# Side-chain edits at a nanobody interface with a HicB-like antitoxin

The site on this bacterial HicB-like antitoxin posed a problem of mixed chemistry. Its strands presented hydrophobic side chains, including Trp24 and Met41, along with the positively charged Arg33, while its loops set leucine, isoleucine and proline among lysine and acidic residues. A binder had to cover the nonpolar surface without stranding the polar groups.

Target sequence: MSPKTLRLGYVSLPFDKIMNMIYWKSDKFWLGRFIEHPDIMTQGETIEELEKNLKDAFEVFLIYSITTR

Starting binder, a 123-residue nanobody: QVQLQESGGGLVQAGSSLRLACAATGSISSISLMGWYRQAPGKQRGMVAIIFSDGGTHYADSVKGRFTISRDNAKNTVYLQMNSLKPEDTATYYCHALTVDDYSPDADDADYWGQGTQVTVSS

Predicted complex (target, then binder):
């Protein structure tokens, strides 16, 4: 039994920002999280859906960070 | 379950070097990456460096060229060599491990964190 191979990718964010993700296949879904924010994690049936869902999750995280201190 | 034990922190002058170590024990066969995060008081935890099980590495921009992450597979230990330390590197450094297990598709992946080791860099 060996550890699952994680993949390194990136997600394009608004204002030409790029953030790195790590992602892997689990059963029928791609799971992924940002390296810089490992608590921002989601899934998608395709890598493209995963990227979109990570973008959406980051936007929620950003709003939360701005409005809570 | 994975247990992580950090060591190597301390108080040093700017320009100095330190080497952190993180020993992993327990169910270590499914560790897919290990890394270091740091947190200064009143700041959010930030990524410093990660190393994948295949040896690939990734660094925060603020430490590139100064810090090097490495792994000793025989000791199940990950190191962070920190050179040219600056006061802004002052933080508690936490070892991190992510387990991802292909064998159990319904099992949750898990994050493990060490207790932290303090690094203080005085000017």
């Amino acid at each position: 039994m060996s550890p699952k191979t994680l993949r390194l990718g990136y997600v394009s964010l608004p204002f030409d920002k790029i953030m790195n993700m790590i992602y892997w296949k689990s059963d029928k879904f791609w799971l992924g999280r940002f390296i810089e924010h490992p608590d921002i994690m989601t899934q998608g049936e395709t890598i493209e859906e995963l990227e979109k869902n990570l973008k959406d999750a980051f936007e929620v995280f950003l709003i939360y960070s701005i409005t809570t201190r | 379950q994975v247990q992580l034990q950090e060591s190597g922190g301390g108080l040093v002058q700017a320009g100095s070097s330190l080497r952190l170590a993180c020993a992993a024990t327990g169910s270590i066969s499914s560790i897919s990456l290990m890394g270091w995060y740091r947190q200064a008081p009143g700041k959010q935890r930030g990524m410093v460096a990660i190393i994948f099980s295949d040896g690939g590495t990734h660094y925060a921009d603020s430490v590139k060229g100064r810090f090097t992450i490495s792994r000793d597979n025989a000791k199940n230990t990950v190191y962070l060599q920190m050179n040219s330390l600056k006061p802004e590197d002052t933080a508690t450094y936490y070892c991190h491990a992510l387990t991802v297990d292909d064998y159990s598709p319904d099992a949750d992946d898990a994050d493990y964190w060490g207790q932290g080791t303090q690094v203080t860099v005085s000017s």

Residues were numbered sequentially along each chain, not by an antibody scheme. Every structure and outcome here came from a model's prediction, and none from an experiment. Each design was compared with the parent sequence, meaning the best design up to that point.

## CDR1, CDR2 and the hydrophobic face

The first design put glutamine in place of the binder's Ser30 and scored level with the parent sequence. This CDR1 serine had only grazed the target's Pro3, and glutamine brushed Met1, Ser2 and Pro3 just as lightly. The added length found no firm partner, and serine was kept.

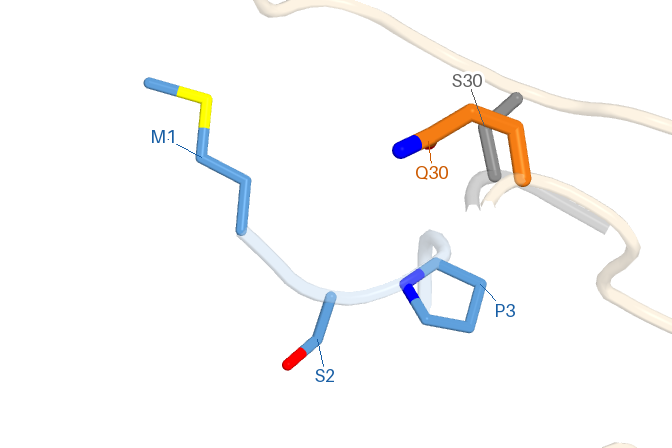
Glutamine in place of Ser30 near the target's Met1, Ser2 and Pro3, with the old side chain in gray, the new one in orange and target residues in blue. Throughout, dashed lines are the polar contacts of just the one model drawn; a bond that most other predictions lack is treated as absent in the text.

Leucine in place of Ser32, combined with aspartate in place of Leu98, gave a large predicted loss. In CDR1, Ser32 had hydrogen-bonded to the backbone of the target's Lys4 and rested against Leu6. In CDR3, Leu98 had lain against the target's Trp24 and Arg33. The model could not place the edited binder reliably. Losing a hydroxyl or introducing a charge beside tryptophan could each have been costly, and both edits were dropped.

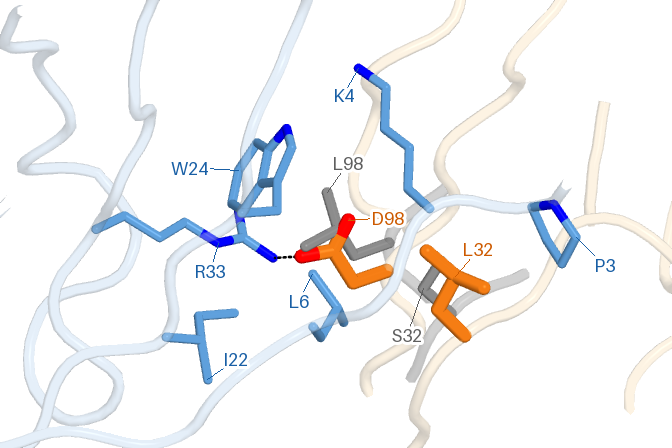
Leucine in place of Ser32 and aspartate in place of Leu98, with the target's Lys4, Leu6, Trp24 and Arg33.

With leucine in place of Ile50 in CDR2, the predicted effect was neutral. Both isomers packed against the target's Ile35, suggesting that this contact tolerated different branching in a hydrocarbon of the same size. Isoleucine stayed.

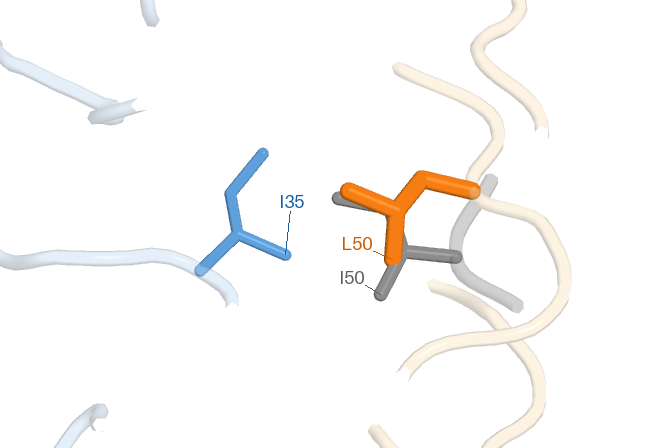
Leucine in place of Ile50 beside the target's Ile35.

## The surroundings of Arg33 and Leu6

Asparagine in place of Asp111 in CDR3 brought a predicted gain. Aspartate had formed a salt bridge with the target's Arg33. Asparagine hydrogen-bonded to that arginine and also to the backbone of Pro38, in keeping with an amide's ability to donate as well as accept. The binder's Tyr37 and His96 gained hydrogen bonds to Arg33, and its Asp109 met the target's Leu31, although Ser32 lost its backbone bond. The wider polar network apparently outweighed the ion pair, and this design became the parent sequence.

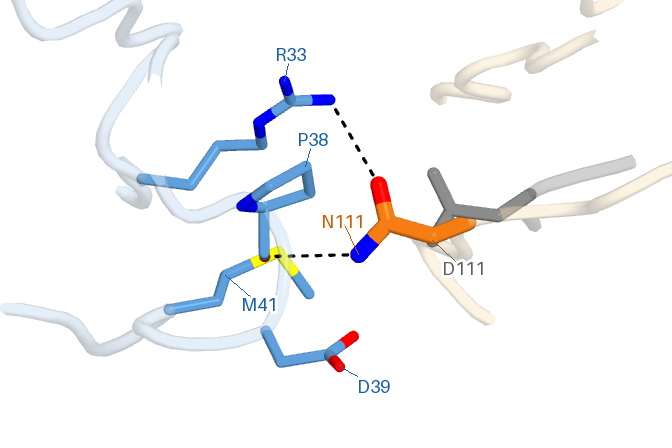
Asparagine in place of Asp111 among the target's Arg33, Pro38, Asp39 and Met41.

A design with tyrosine in place of Phe52 and serine in place of Tyr103 scored far below the parent sequence. Phe52, in CDR2, had covered the target's Leu6, Leu8 and Ile22, whereas Tyr103, in CDR3, had no consistent partner. No dependable pose emerged. A hydroxyl might have fitted badly in that nonpolar patch, but the edits were not tested separately, and neither was retained.

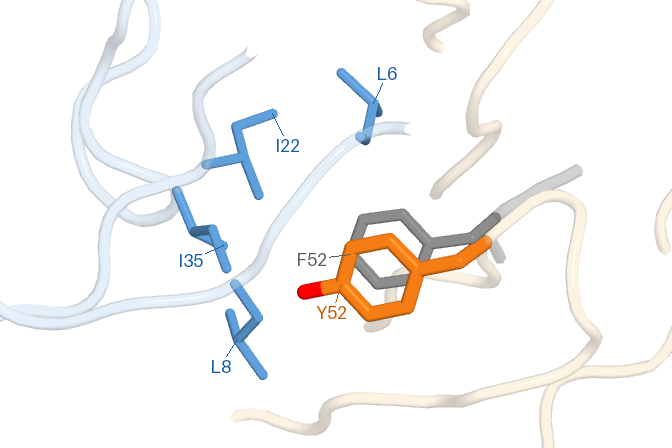
Tyrosine in place of Phe52, with the target's Leu6, Leu8, Ile22 and Ile35.

Valine in place of Leu33 in CDR1 made a much poorer predicted binder. Valine still touched the target's Leu6, as leucine had. Elsewhere, however, the binder's Tyr37 and His96 lost their bonds to the target's Arg33, and its Asp109 shifted from Leu31 to Met41. The shorter side chain may have changed how the whole binder sat, so leucine remained.

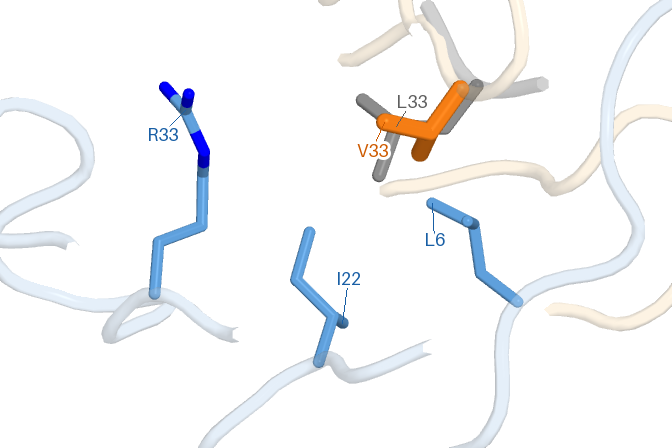
Valine in place of Leu33, with the target's Leu6, Ile22 and Arg33.

## CDR3 at the target's N terminus

Aspartate in place of Tyr103 scored below the parent sequence. Tyrosine had held no lasting contact, and aspartate only skimmed the target's Met1. The binder's Ser32 recovered its backbone bond, but Phe52 lost the target's Leu8 and Asp109 lost Leu31. Any cost seemed to be indirect, and the edit was discarded.

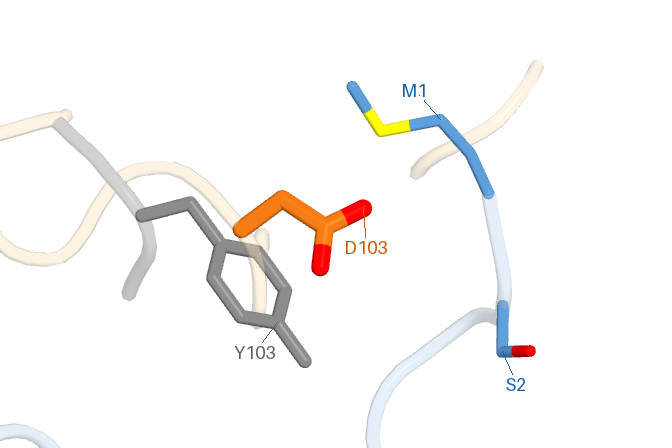
Aspartate in place of Tyr103 near the target's Met1 and Ser2.

The predicted effect of arginine in place of Tyr103 was also negative. Neither side chain engaged the target consistently, so the contacts did not explain the result. Charge of either sign appeared unfavorable here, and tyrosine was kept.

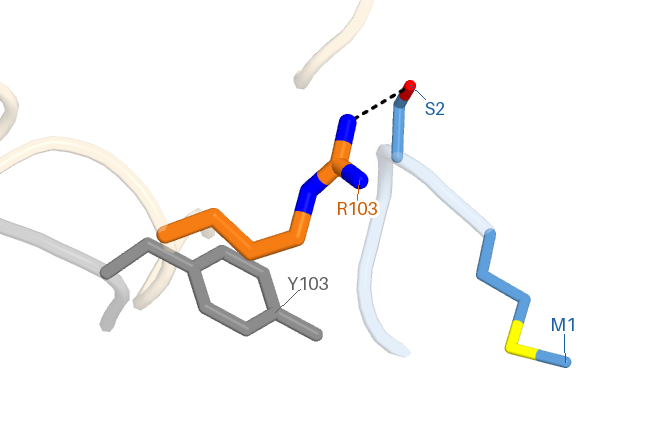
Arginine in place of Tyr103 near the target's Met1 and Ser2.

Leucine in place of Asp102 produced a predicted loss. Aspartate had lain along the target's Lys4 and formed a salt bridge with it, while leucine made only glancing contact with Pro3, Thr5 and Lys25. Removing the lysine's counter-charge was the likely cause, and aspartate was retained.

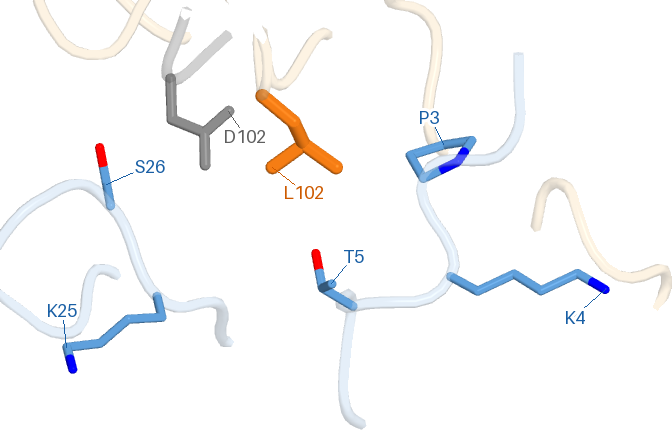
Leucine in place of Asp102, with the target's Pro3, Lys4, Thr5 and Lys25.

## The strands carrying Asn20 and Trp24

With alanine in place of His58 in CDR2, the design scored far below the parent sequence. Histidine had hydrogen-bonded to the target's Asn20 and leaned on Ile35, and without it the binder's position became uncertain. A methyl group could offer neither the polar atoms nor the surface of the ring, which probably explained the drop. Histidine stayed.

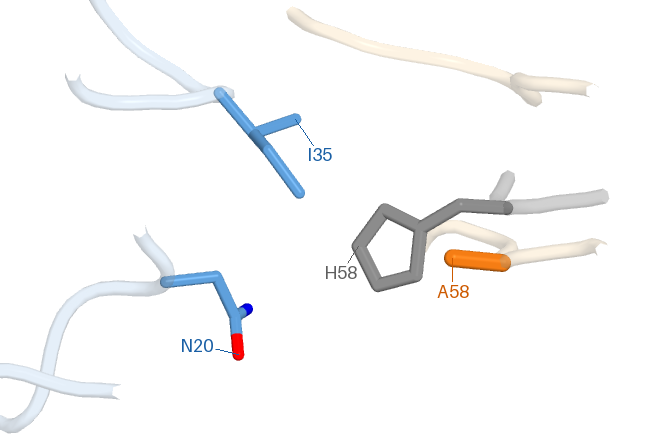
Alanine in place of His58, with the target's Asn20 and Ile35.

Phenylalanine in place of Leu98 yielded a better predicted binder. Leucine had by then touched the target's Leu6, Trp24 and Arg33, and the ring kept these partners while reaching Ile22 and Met41. The backbone of the binder's Met47 also gained a hydrogen bond to the target's Glu36, though Phe52 lost Leu8 and Asp109 lost Leu31. A broader nonpolar side chain seemed to fill this part of the face more completely, and the edit was carried forward.

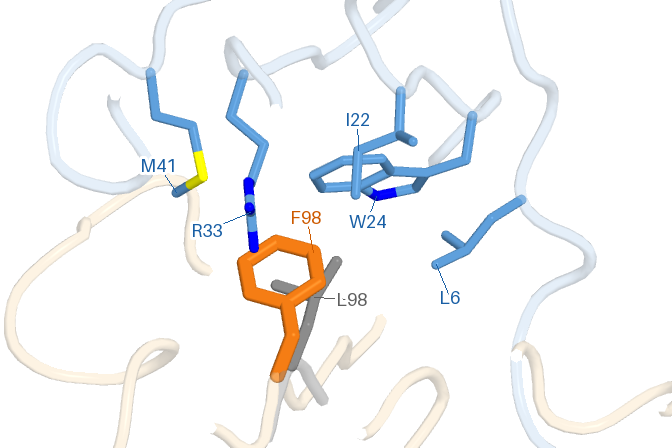
Phenylalanine in place of Leu98 among the target's Leu6, Ile22, Trp24, Arg33 and Met41.

Together, aspartate in place of Ser29 and proline in place of Asp109 scored above the parent sequence. Position 29, in CDR1, only grazed the target's N terminus before and after. Asp109 had been left without a stable partner, whereas proline packed against the target's Trp24 and Met41. The binder's Tyr103 settled on the target's Met1, and His96 lost contact with Pro38. Proline's nonpolar ring suited its neighbors chemically, but neither edit could be credited alone. Both entered the parent sequence.

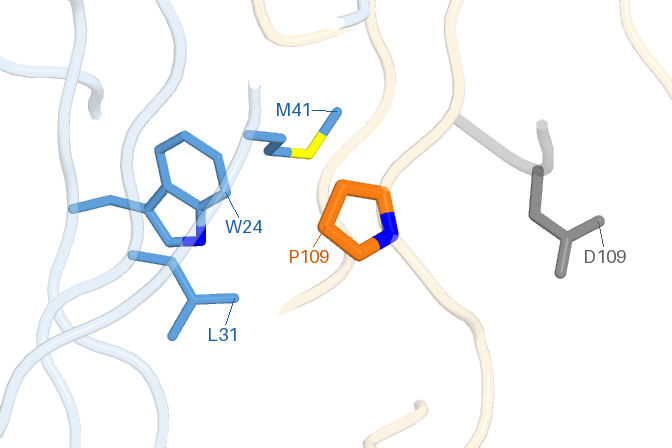
Proline in place of Asp109, with the target's Trp24, Leu31 and Met41 and the old binder laid onto the new pose.

## The N-terminal loop and Ile35

Valine in place of Asp101 in CDR3 gave neither a predicted gain nor a loss. A faint contact with the target's Met1 became closer packing, and the binder's His96 regained the target's Pro38. Extra contact with a chain end, which is often mobile, may have been worth little. The edit was not adopted.

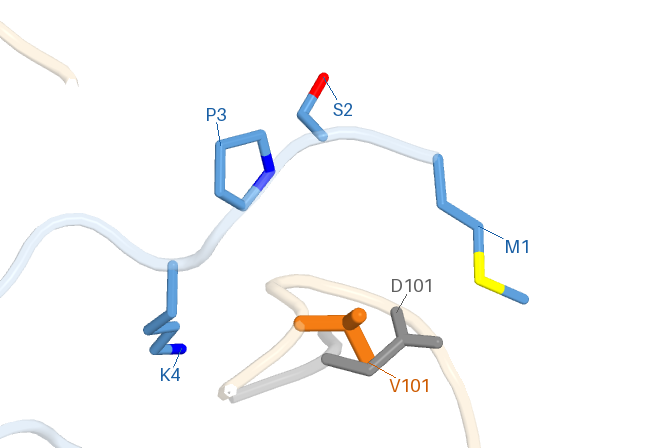
Valine in place of Asp101 beside the target's Met1 to Lys4.

For tryptophan in place of both Ser32 and Ile50, the predicted effect was strongly negative. In the parent sequence, Ser32 was again bonded to the backbone of the target's Lys4 and touching Leu6, and Ile50 lay against Ile35. The edited binder had no well-defined pose. Either indole could have been too bulky, and both were rejected.

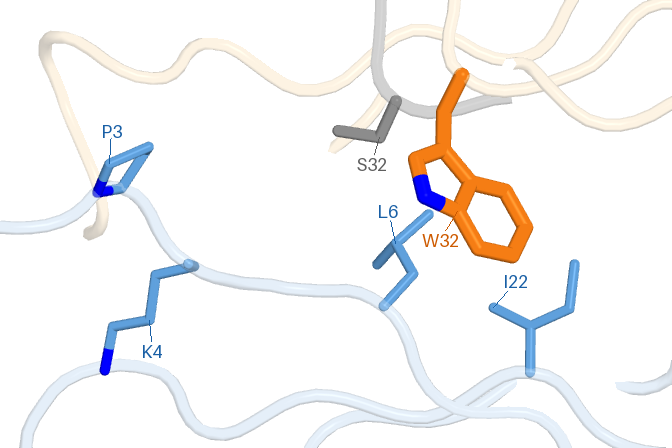
Tryptophan in place of Ser32, with the target's Pro3, Lys4, Leu6 and Ile22.

Glutamate in place of Asp102, with phenylalanine in place of Tyr103, scored about even with the parent sequence. Glutamate preserved the packing and salt bridge with the target's Lys4, and added packing and a main-chain hydrogen bond with Ser2. The ring at position 103 moved from the target's Met1 to Ser2. Conserving the acid and the ring apparently sufficed, and the parent sequence was unchanged.

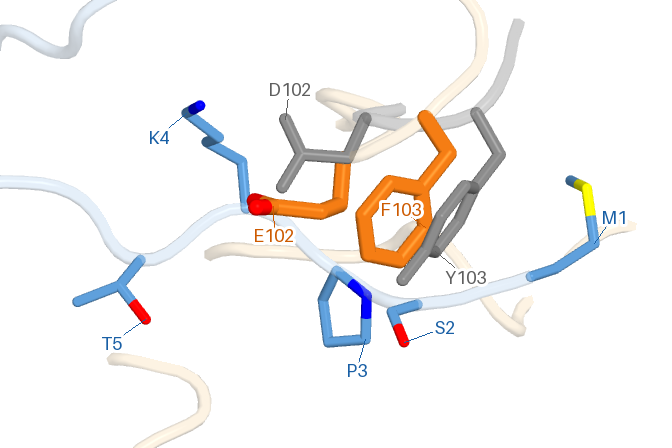
Glutamate in place of Asp102 and phenylalanine in place of Tyr103, along the target's Met1 to Thr5.

Glutamine in place of Tyr103 made an equally good predicted binder. Tyrosine's packing against the target's Met1 dwindled to a light touch, so the ring seemed dispensable. This neutral side chain was tolerated where charged ones had not been, although in a different parent sequence. Tyrosine remained.

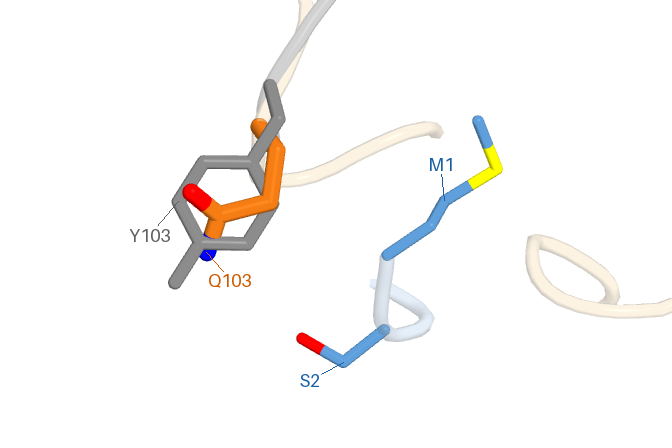
Glutamine in place of Tyr103 near the target's Met1 and Ser2.

A large predicted loss followed glutamate in place of Asp29 together with tyrosine in place of Ser32. Glutamate gave up aspartate's slight contact with the target's N terminus. Tyrosine lay across the target's Pro3, Lys4 and Leu6 but lacked serine's backbone bond. The binder's Ser53, Phe98 and Val100 lost their contacts with Pro3, Leu6 and Lys4, respectively. The ring may have wedged the surfaces apart, though its effect was not isolated. Neither edit was kept.

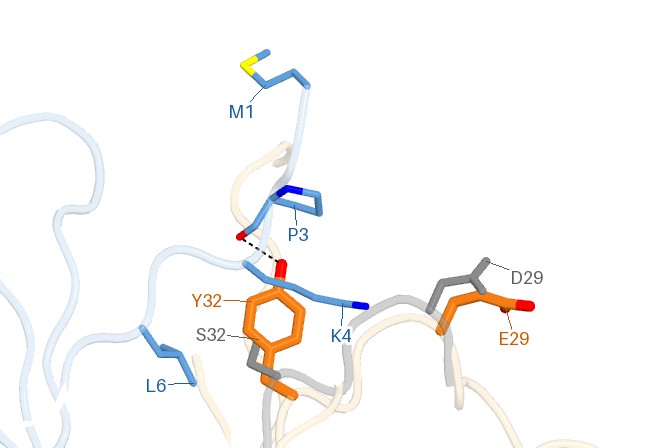
Glutamate in place of Asp29 and tyrosine in place of Ser32, with the target's Met1, Pro3, Lys4 and Leu6.

Threonine in place of Ile50 gave a far poorer predicted binder. The smaller, more polar side chain scarcely reached the target's Ile35. The binder also lost Met47's bond to the target's Glu36, His96's bond to Arg33 and Pro109's packing on Met41. Since leucine had been tolerated, position 50 appeared to need sufficient hydrophobic bulk, and isoleucine was kept.

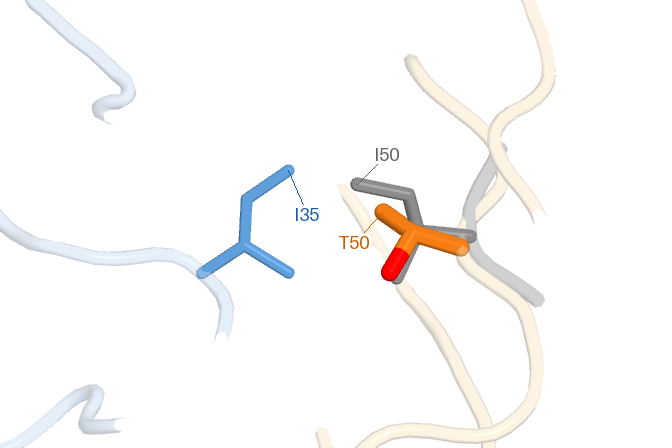
Threonine in place of Ile50 beside the target's Ile35.

## The interface as a whole

The best design carried aspartate in place of Ser29, phenylalanine in place of Leu98, proline in place of Asp109 and asparagine in place of Asp111. It was a far better predicted binder than the starting nanobody, and its interface was modelled with confidence.

Final sequence: QVQLQESGGGLVQAGSSLRLACAATGSIDSISLMGWYRQAPGKQRGMVAIIFSDGGTHYADSVKGRFTISRDNAKNTVYLQMNSLKPEDTATYYCHAFTVDDYSPDADPANYWGQGTQVTVSS

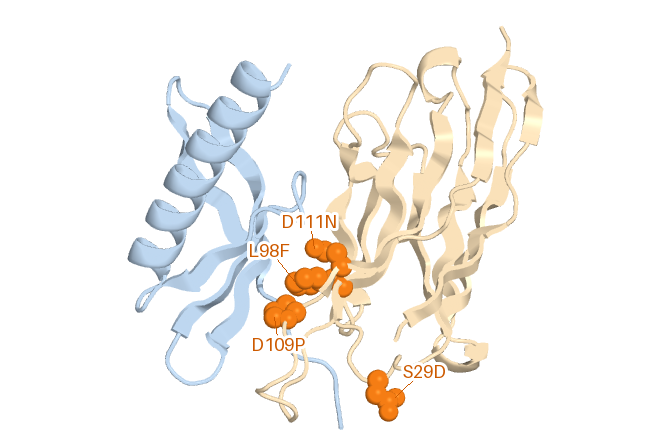
The whole final complex, with the target in pale blue, the binder in pale orange and side chains that differ from the start as orange spheres.

The predictions favored close nonpolar coverage of the target's Leu6, Ile22, Trp24, Ile35 and Met41. On the binder, that meant phenylalanine at 98, leucine at 33, and isoleucine or leucine at 50. Phe52 and Pro109 belonged to the same surface, although they were examined only through paired edits.

Among the polar contacts, the predictions favored a neutral amide at binder position 111, working with Tyr37 and His96 around the target's Arg33. They also favored histidine at 58 for the target's Asn20 and an acid at 102 for its Lys4. Serine remained the safest choice at 32, since every design with a larger residue there scored far lower, though each carried a second edit. Binder positions 30 and 101 offered little in the edits tried. The changes to avoid, as modelled, were smaller side chains at 33, 50 or 58, loss of the acid at 102, and a charge at 103.